Side-chain changes in a minibinder against Bombella pseudoazurin

Target, pseudoazurin from Bombella: MEDSMFKFAGGALALFMATALSATAATVDVKMLTHGSDGAYAFEPGVVRIHSGDSVRFIPTDRGHNVQSIPGMIPAGAQSFSVPFSQERTIKFTTPGVYGYKCLPHYSFGMVGLVVVDNANNEAQARKAPMYGKAKDRFEQLFQQVDNASK

Starting binder, 76 residues: MSEEDKERLKELLKRLYKIAPPGNREFIQKVIKNPGEQYLEAVRNLYEALKKIEKYREKMKEEGLLEEFEEFFEEQ

The two are predicted to dock like this:
Amino acid sequence: MEDSMFKFAGGALALFMATALSATAATVDVKMLTHGSDGAYAFEPGVVRIHSGDSVRFIPTDRGHNVQSIPGMIPAGAQSFSVPFSQERTIKFTTPGVYGYKCLPHYSFGMVGLVVVDNANNEAQARKAPMYGKAKDRFEQLFQQVDNASK
Amino acid sequence: MSEEDKERLKELLKRLYKIAPPGNREFIQKVIKNPGEQYLEAVRNLYEALKKIEKYREKMKEEGLLEEFEEFFEEQ
């Protein structure tokens, strides 16, 4: 007497409605300041963390500053970027890695910044770029922020 | 900016180039090559920053640059 297990083969059809998370690209603001929080020329925040496809909006809160990416401080294959003097510009980032930039007239006074896109895998190479004046000290502080956040 | 102002700015910056920190030379050369009103605030900020440092203030004073930069910016 074989009592058939007439378990219905209609197991719960778990319809996973994969709601496509609409990953809207984000934009993060960086201010260009003549007198930052410590009284020095600054980009604030000095380090921003974004994802590939996100953007940074550089805001001329104070006039007389620009943005220029630093050769040797960007990921291999990434495009250089710039913001003209006293202008607002939004820059989109795609290639993962760390991007170093400066204000050209105020570099030696430490007016520098970092953008981190997903990871900082090129940090060792970026740290080898020539550095001058107070920019050397400021980049060490900024890279420490990158290192600490990675932990 | 008048042509006269552009030539004056170029002359001042050529003299500043000789005493400025190495980290400022790229910017100074950029403005010498193509002087324009878009750089005036940045040049003023550079001048003011150098003036706050005794070493560079004294060098600019020896060259007469303090007086000439003050006069130039007053005329702008």

The site is mostly loops. Binder helix 2 meets target Lys102, Leu104, Pro105 and Ser108, helix 3 meets Tyr41, Arg63, Gly64, His106 and Phe109, and both touch Phe85. All structures and binding outcomes here are computer predictions, not measurements.

Each step alters the baseline, the best design so far. Changes are always in the binder, and the residues they contact are the target's.

1. In p.Gly23Tyr/p.Leu50Ile, Gly23 of helix 2 grazes Leu104, Tyr107 and Ser108, while Leu50 of helix 3 rests on Phe109. Would binding differ from the baseline? Prediction: no, hardly at all, so the baseline stays. Tyr23 reaches Ser108 and Tyr132, but Ile50 only brushes Phe109, and binder Glu26 loses its bonds to Gln68 and Lys102. Gains and losses may cancel.

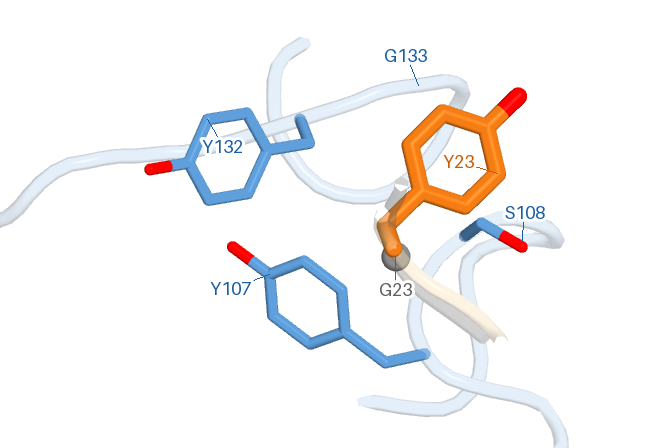
p.Gly23Tyr near Tyr107, Ser108 and Tyr132, with the old side chain gray, the new one orange and target residues blue. Each close-up shows one of several predicted models, with close polar atoms joined by dashes; the text counts only contacts that most of the models share.

2. The pair p.Phe27Leu/p.Ala42Glu replaces a helix 2 ring lying on Phe85, Leu104 and Pro105, and a helix 3 methyl against Gly64 and Phe85. Does this compromise binding? Prediction: yes, and the pair is dropped. No reliable bound arrangement emerges. Leucine may cover the hydrophobic patch poorly, or glutamate may crowd a tight spot.

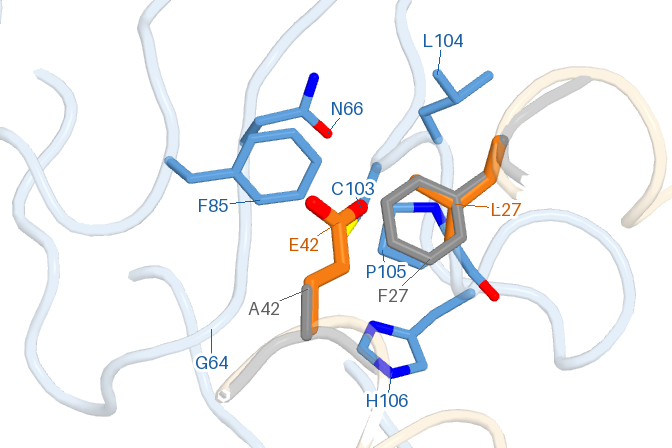
p.Phe27Leu/p.Ala42Glu laid onto the baseline's pose, near Gly64, Phe85, Leu104 and Pro105.

3. Both helix 3 leucines replaced in p.Leu46Ile/p.Leu50Ala lean on Phe109. Is the target held more firmly afterward? Prediction: no, less firmly, and the leucines stay. The binder's placement is uncertain, but branching near the backbone at 46 and shortening at 50 could each disturb the nonpolar cover over Phe109.

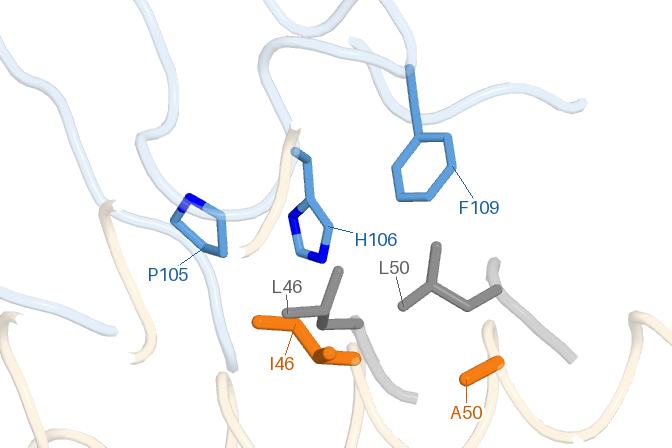
p.Leu46Ile/p.Leu50Ala near Pro105, His106 and Phe109.

4. The change p.Glu41Asp shortens a helix 3 acid that lies against Arg63 and forms a salt bridge with it. Would binding shift? Prediction: no, essentially not, and the baseline stands. Aspartate keeps both interactions, suggesting that either length delivers the charge. Binder Glu26 loses its hydrogen bond to Gln68 without evident cost.

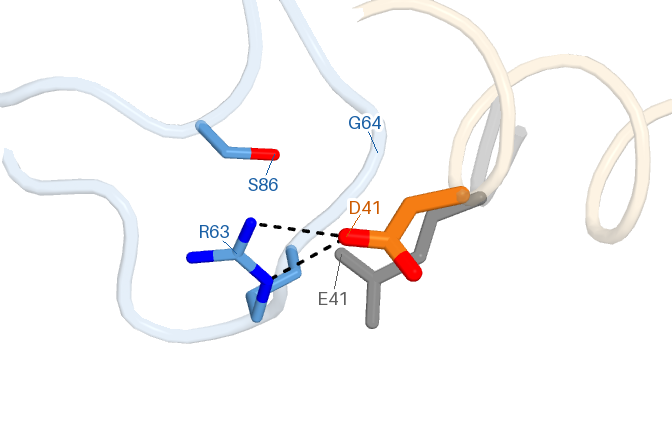
p.Glu41Asp near Arg63, Gly64 and Ser86.

5. In p.Asn24Thr/p.Glu41Asp, the same shortening opposite Arg63 accompanies replacement of helix 2's Asn24, which hydrogen-bonds to Ser108 and the Pro105 backbone. Is binding compromised? Prediction: no, it improves, and both changes enter the baseline. Asp41 keeps the salt bridge, while Thr24 merely skims Pro105 and Phe109. Since Asp41 alone is neutral, Thr24 probably matters, alone or in combination, though the contacts do not explain how.

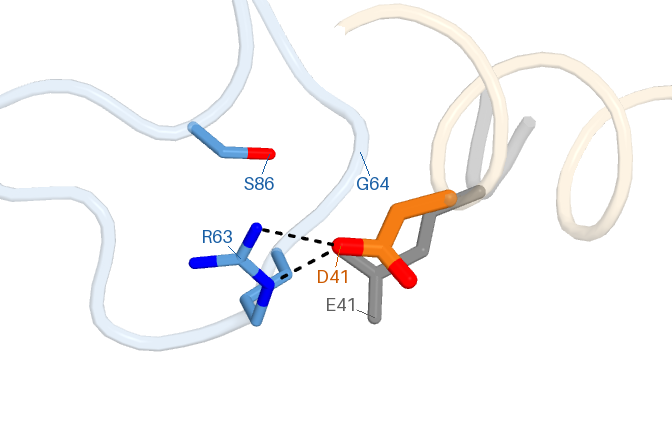
p.Glu41Asp beside Arg63, Gly64 and Ser86.

6. With p.Glu26Asn/p.Leu46Ile, the old residues are a helix 2 glutamate, paired with Lys102 and resting on Leu104, and the leucine against Phe109. Does the grip tighten? Prediction: no, it loosens, and neither change is kept. No dependable pose results. Neutral asparagine cannot form the salt bridge, but Ile46, shared with step 3, is also a suspect.

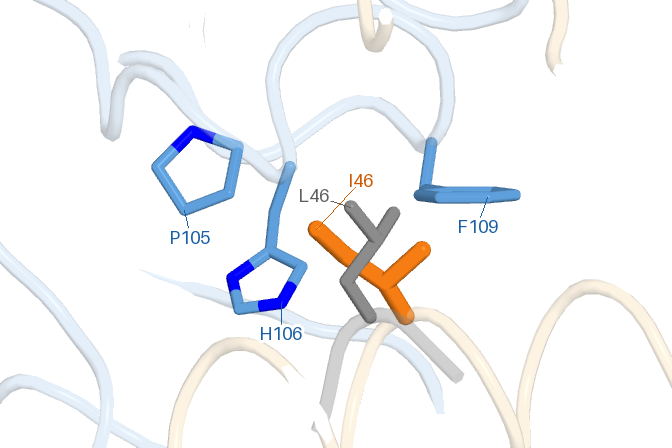
p.Leu46Ile near Pro105, His106 and Phe109.

7. The pair p.Arg44Glu/p.Asn45Ser lies in helix 3. Arg44 has no lasting partner, while Asn45 hydrogen-bonds to the Arg63 backbone and, through its own backbone, to Tyr41. Would binding be any different? Prediction: yes, stronger, making this the baseline. Ser45 hydrogen-bonds to His106, and Glu44 finds no stable contact. A smaller residue at 45 may fit better, or the charge reversal may suit nearby Arg63.

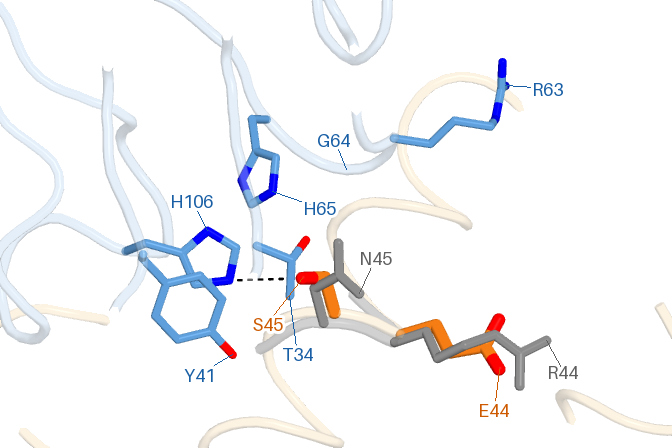
p.Arg44Glu/p.Asn45Ser near Tyr41, Arg63, Gly64 and His106.

8. In p.Phe27Ile/p.Ala49Val, Phe27 covers Phe85, Leu104 and Pro105, and helix 3's Ala49 nestles against Tyr41 and Phe109. Does binding suffer? Prediction: yes, severely, so the pair is discarded. Both new residues keep those partners and Val49 adds His106, while binder Ala42 leaves Gly64. The contacts do not account for so large a loss; the branched side chains may fit the surface poorly.

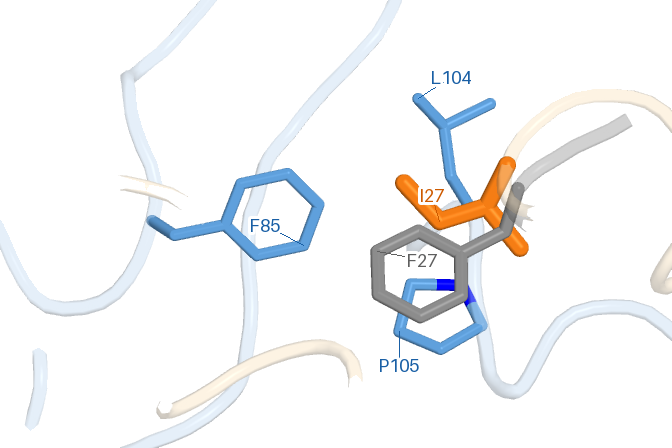
p.Phe27Ile against Phe85, Leu104 and Pro105.

9. The change p.Ala42Gly removes the methyl that presses on Gly64 and Phe85. Is the target bound more firmly? Prediction: yes, far more firmly, and Gly42 joins the baseline. Glycine makes only light contact, but its neighbors rearrange. Binder Ser45 trades its side-chain bond to His106 for one to the Gly64 backbone, and Asp41 gains a hydrogen bond to Ser86. Losing the methyl probably lets helix 3 settle closer.

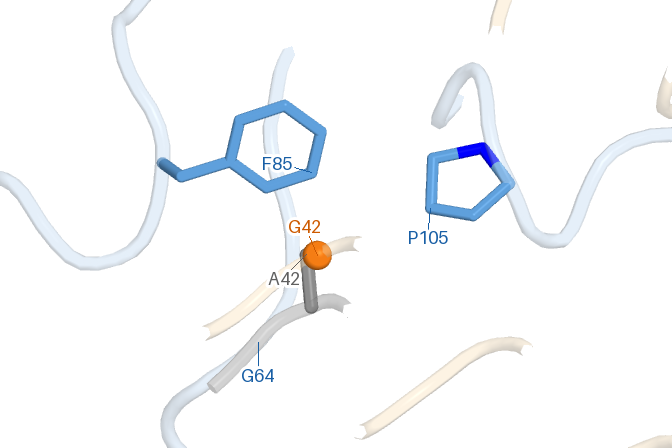
p.Ala42Gly near Gly64, Phe85 and Pro105.

10. In p.Gly42Leu/p.Ser45Glu, Gly42 sits lightly by Gly64, Phe85 and Pro105, and Ser45 hydrogen-bonds to Gly64 and, through its backbone, to His106. Would binding change? Prediction: yes, it is far weaker, and the baseline holds. The binder has no convincing placement. Either larger side chain could push helix 3 away from Gly64, consistent with step 9.

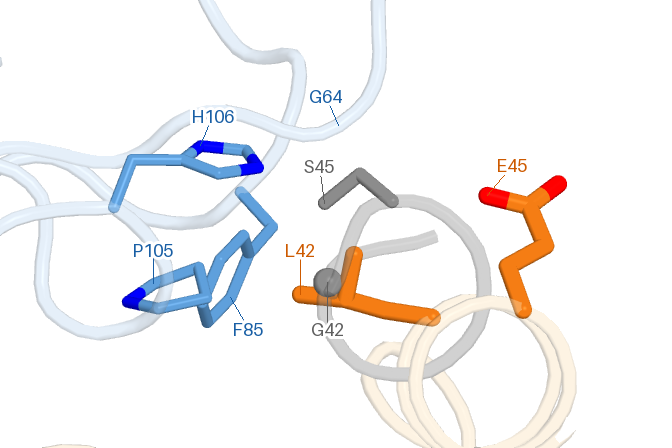
p.Gly42Leu/p.Ser45Glu laid onto the baseline's pose, near Gly64, Phe85, Pro105 and His106.

11. The pair p.Phe27Trp/p.Asp41Tyr enlarges the ring on Phe85, Leu104 and Pro105 and replaces the acid bonded to Arg63 and Ser86. Does it impair binding? Prediction: yes, greatly, and it is set aside. Trp27 keeps the same partners. Tyr41 of the binder hydrogen-bonds to Arg63, and Glu44 takes over the salt bridge. However, binder Glu26 leaves Lys102 and Leu104, and Tyr39 leaves Phe85, suggesting that the added bulk displaces neighbors.

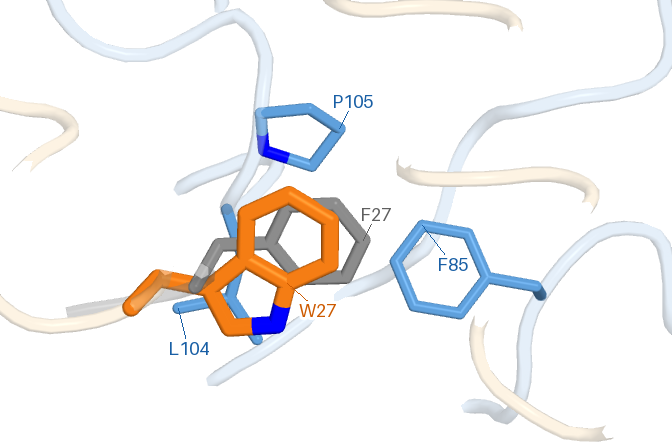
p.Phe27Trp against Phe85, Leu104 and Pro105.

12. The change p.Pro22Phe replaces a helix 2 proline that just brushes Ser108. Does the hold become firmer? Prediction: no, it is about as firm, and the baseline is unchanged. Phe22 lies against Tyr132, a plausible aromatic pairing that may be too peripheral to count by itself.

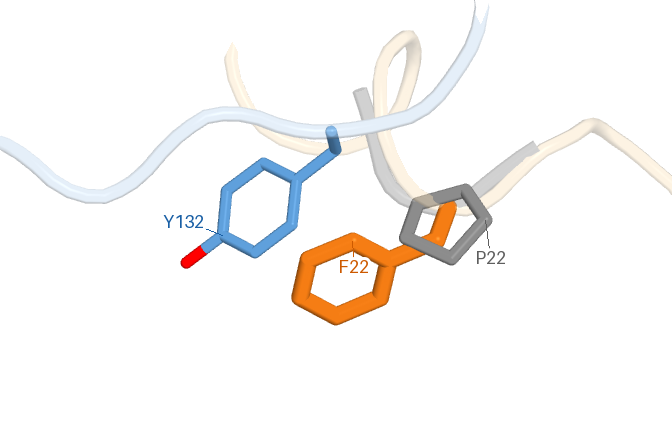
p.Pro22Phe beside Tyr132.

13. In p.Pro21Trp/p.Glu26Ser, the loop residue Pro21 grazes Ser108, while Glu26 engages Lys102 and Leu104. Would binding differ? Prediction: yes, it is much weaker, so both originals remain. No trustworthy pose appears. Serine lacks glutamate's reach and charge, and tryptophan may disturb the loop leading into helix 2.

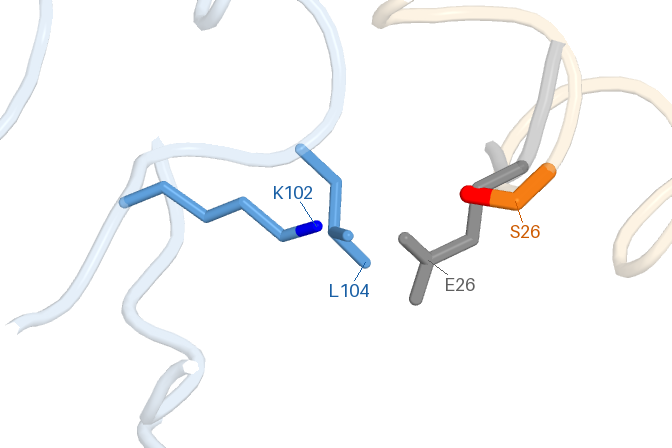
p.Glu26Ser laid onto the baseline's pose, near Lys102 and Leu104.

14. For p.Gly23Ser/p.Leu46Met, the baseline has Gly23 hydrogen-bonding through its backbone to Ser108, and Leu46 now resting on Pro105. Is binding compromised? Prediction: yes, heavily, and the pair is rejected. Ser23 still hydrogen-bonds to Ser108 and also presses against it, and Met46 stays on Pro105. These similar contacts leave the loss unexplained.

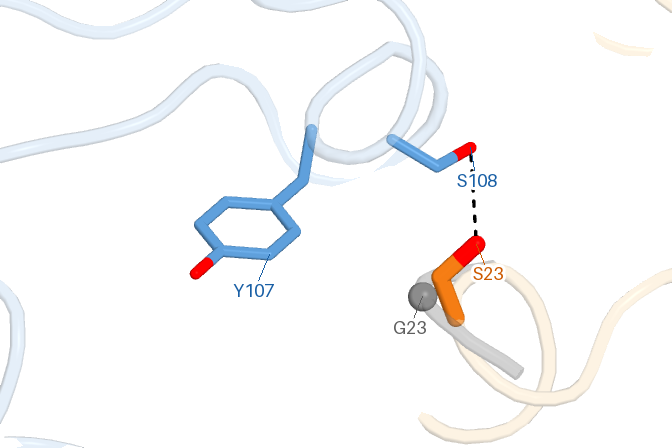
p.Gly23Ser near Tyr107 and Ser108.

15. The pair p.Gly23Glu/p.Leu50Phe replaces that same glycine at Ser108 and a leucine now only skimming Phe109. Is the target gripped more tightly? Prediction: no, less tightly, and the baseline stays. Glu23 lies against Tyr107, Ser108 and Tyr132, and Phe50 against Phe109, but the backbone bond at 23 disappears and binder Glu26 leaves Leu104. The added bulk may shift helix 2.

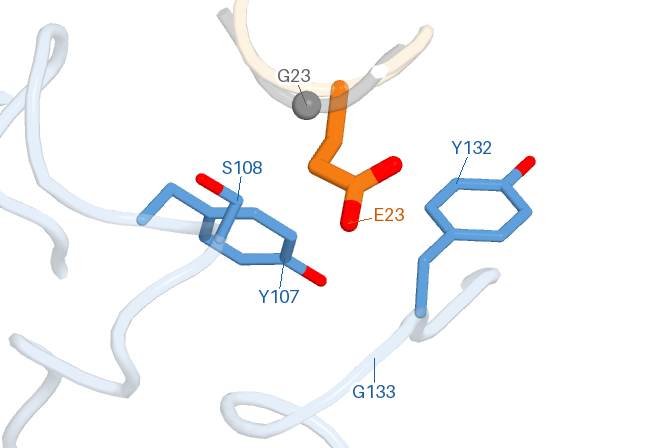
p.Gly23Glu near Tyr107, Ser108 and Tyr132.

16. The change p.Glu58Lys reverses a charge in helix 4, where Glu58 has no regular target partner. Would binding respond? Prediction: no, essentially not, and the change is not kept. Lys58 also has no partner, so this position is probably too remote to matter.

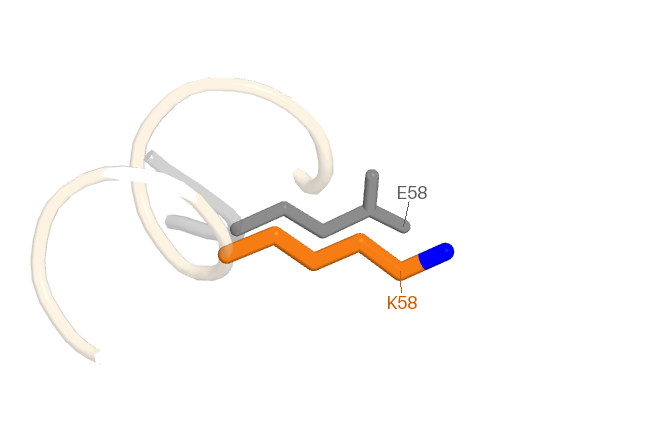
p.Glu58Lys, with no target residue close enough to draw.

17. In p.Pro22Phe/p.Lys52Pro, Pro22 brushes Ser108, and the loop residue Lys52 lightly touches Thr34, His35 and Tyr41. Does binding suffer? Prediction: no, it improves, and both changes enter the baseline. Phe22 again meets Tyr132, while Pro52 makes no sustained contact. As Phe22 alone is neutral, Pro52 probably contributes, perhaps by stiffening the loop after helix 3, though it may need Phe22.

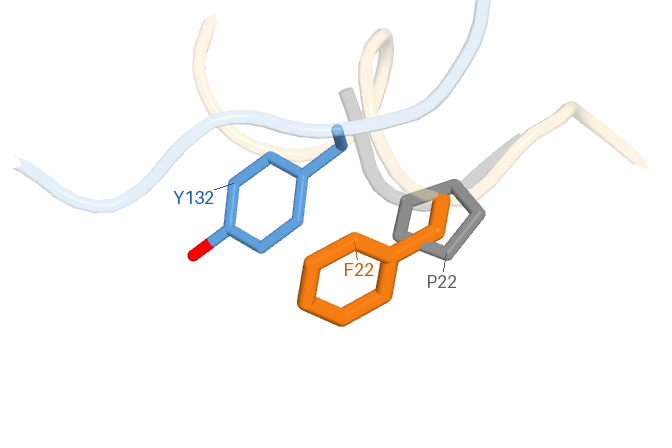
p.Pro22Phe against Tyr132.

18. The pair p.Phe22His/p.Phe27Val replaces the ring on Tyr132 and the ring on Phe85, Leu104 and Pro105. Is binding firmer? Prediction: no, far less firm, and both phenylalanines stay. His22 loses Tyr132, and Val27 keeps Leu104 and Pro105 but misses Phe85. Reduced hydrophobic cover at either site could be responsible.

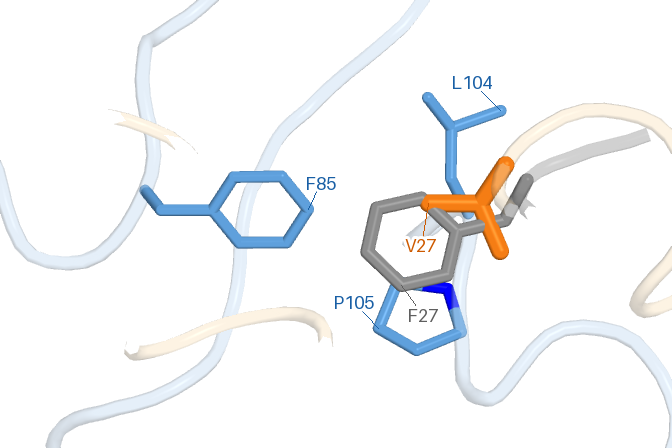
p.Phe27Val near Phe85, Leu104 and Pro105.

The best design comes from step 17 and is predicted to bind far more strongly than the start, with a confidently modelled interface. It carries p.Pro22Phe/p.Asn24Thr/p.Glu41Asp/p.Ala42Gly/p.Arg44Glu/p.Asn45Ser/p.Lys52Pro.

Final binder: MSEEDKERLKELLKRLYKIAPFGTREFIQKVIKNPGEQYLDGVESLYEALKPIEKYREKMKEEGLLEEFEEFFEEQ

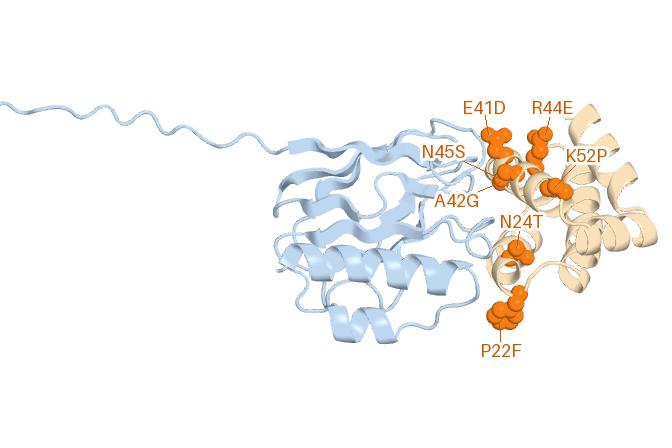
The final complex, target pale blue and binder pale orange, with side chains that differ from the start as orange spheres.

The predictions favor a binder that stays small opposite target Gly64. Glycine at binder position 42 is the clearest single gain, and Ser45 supplies a short hydrogen-bonding side chain nearby. They also favor hydrophobic cover: binder Phe27 on target Phe85, Leu104 and Pro105, Leu46 on Pro105, and Ala49 on Tyr41 and Phe109. Binder Tyr39 and Ile53 extend that cover over Phe85 and Phe109, respectively.

Acids suit the target's positive charges, with binder Glu26 facing Lys102, and Asp41 and Glu44 facing Arg63. Binder Gly23 offers its backbone to Ser108, and Phe22 meets Tyr132. Thr24 and Pro52 accompany predicted gains despite making little contact.

The predictions argue against bulk at binder positions 42 and 45, replacing Phe27 or Leu46, and removing the acid at 26. Each of those warnings rests on paired changes, so individual blame is uncertain. Extra contacts alone are a poor guide, since several variants add them without improving predicted binding.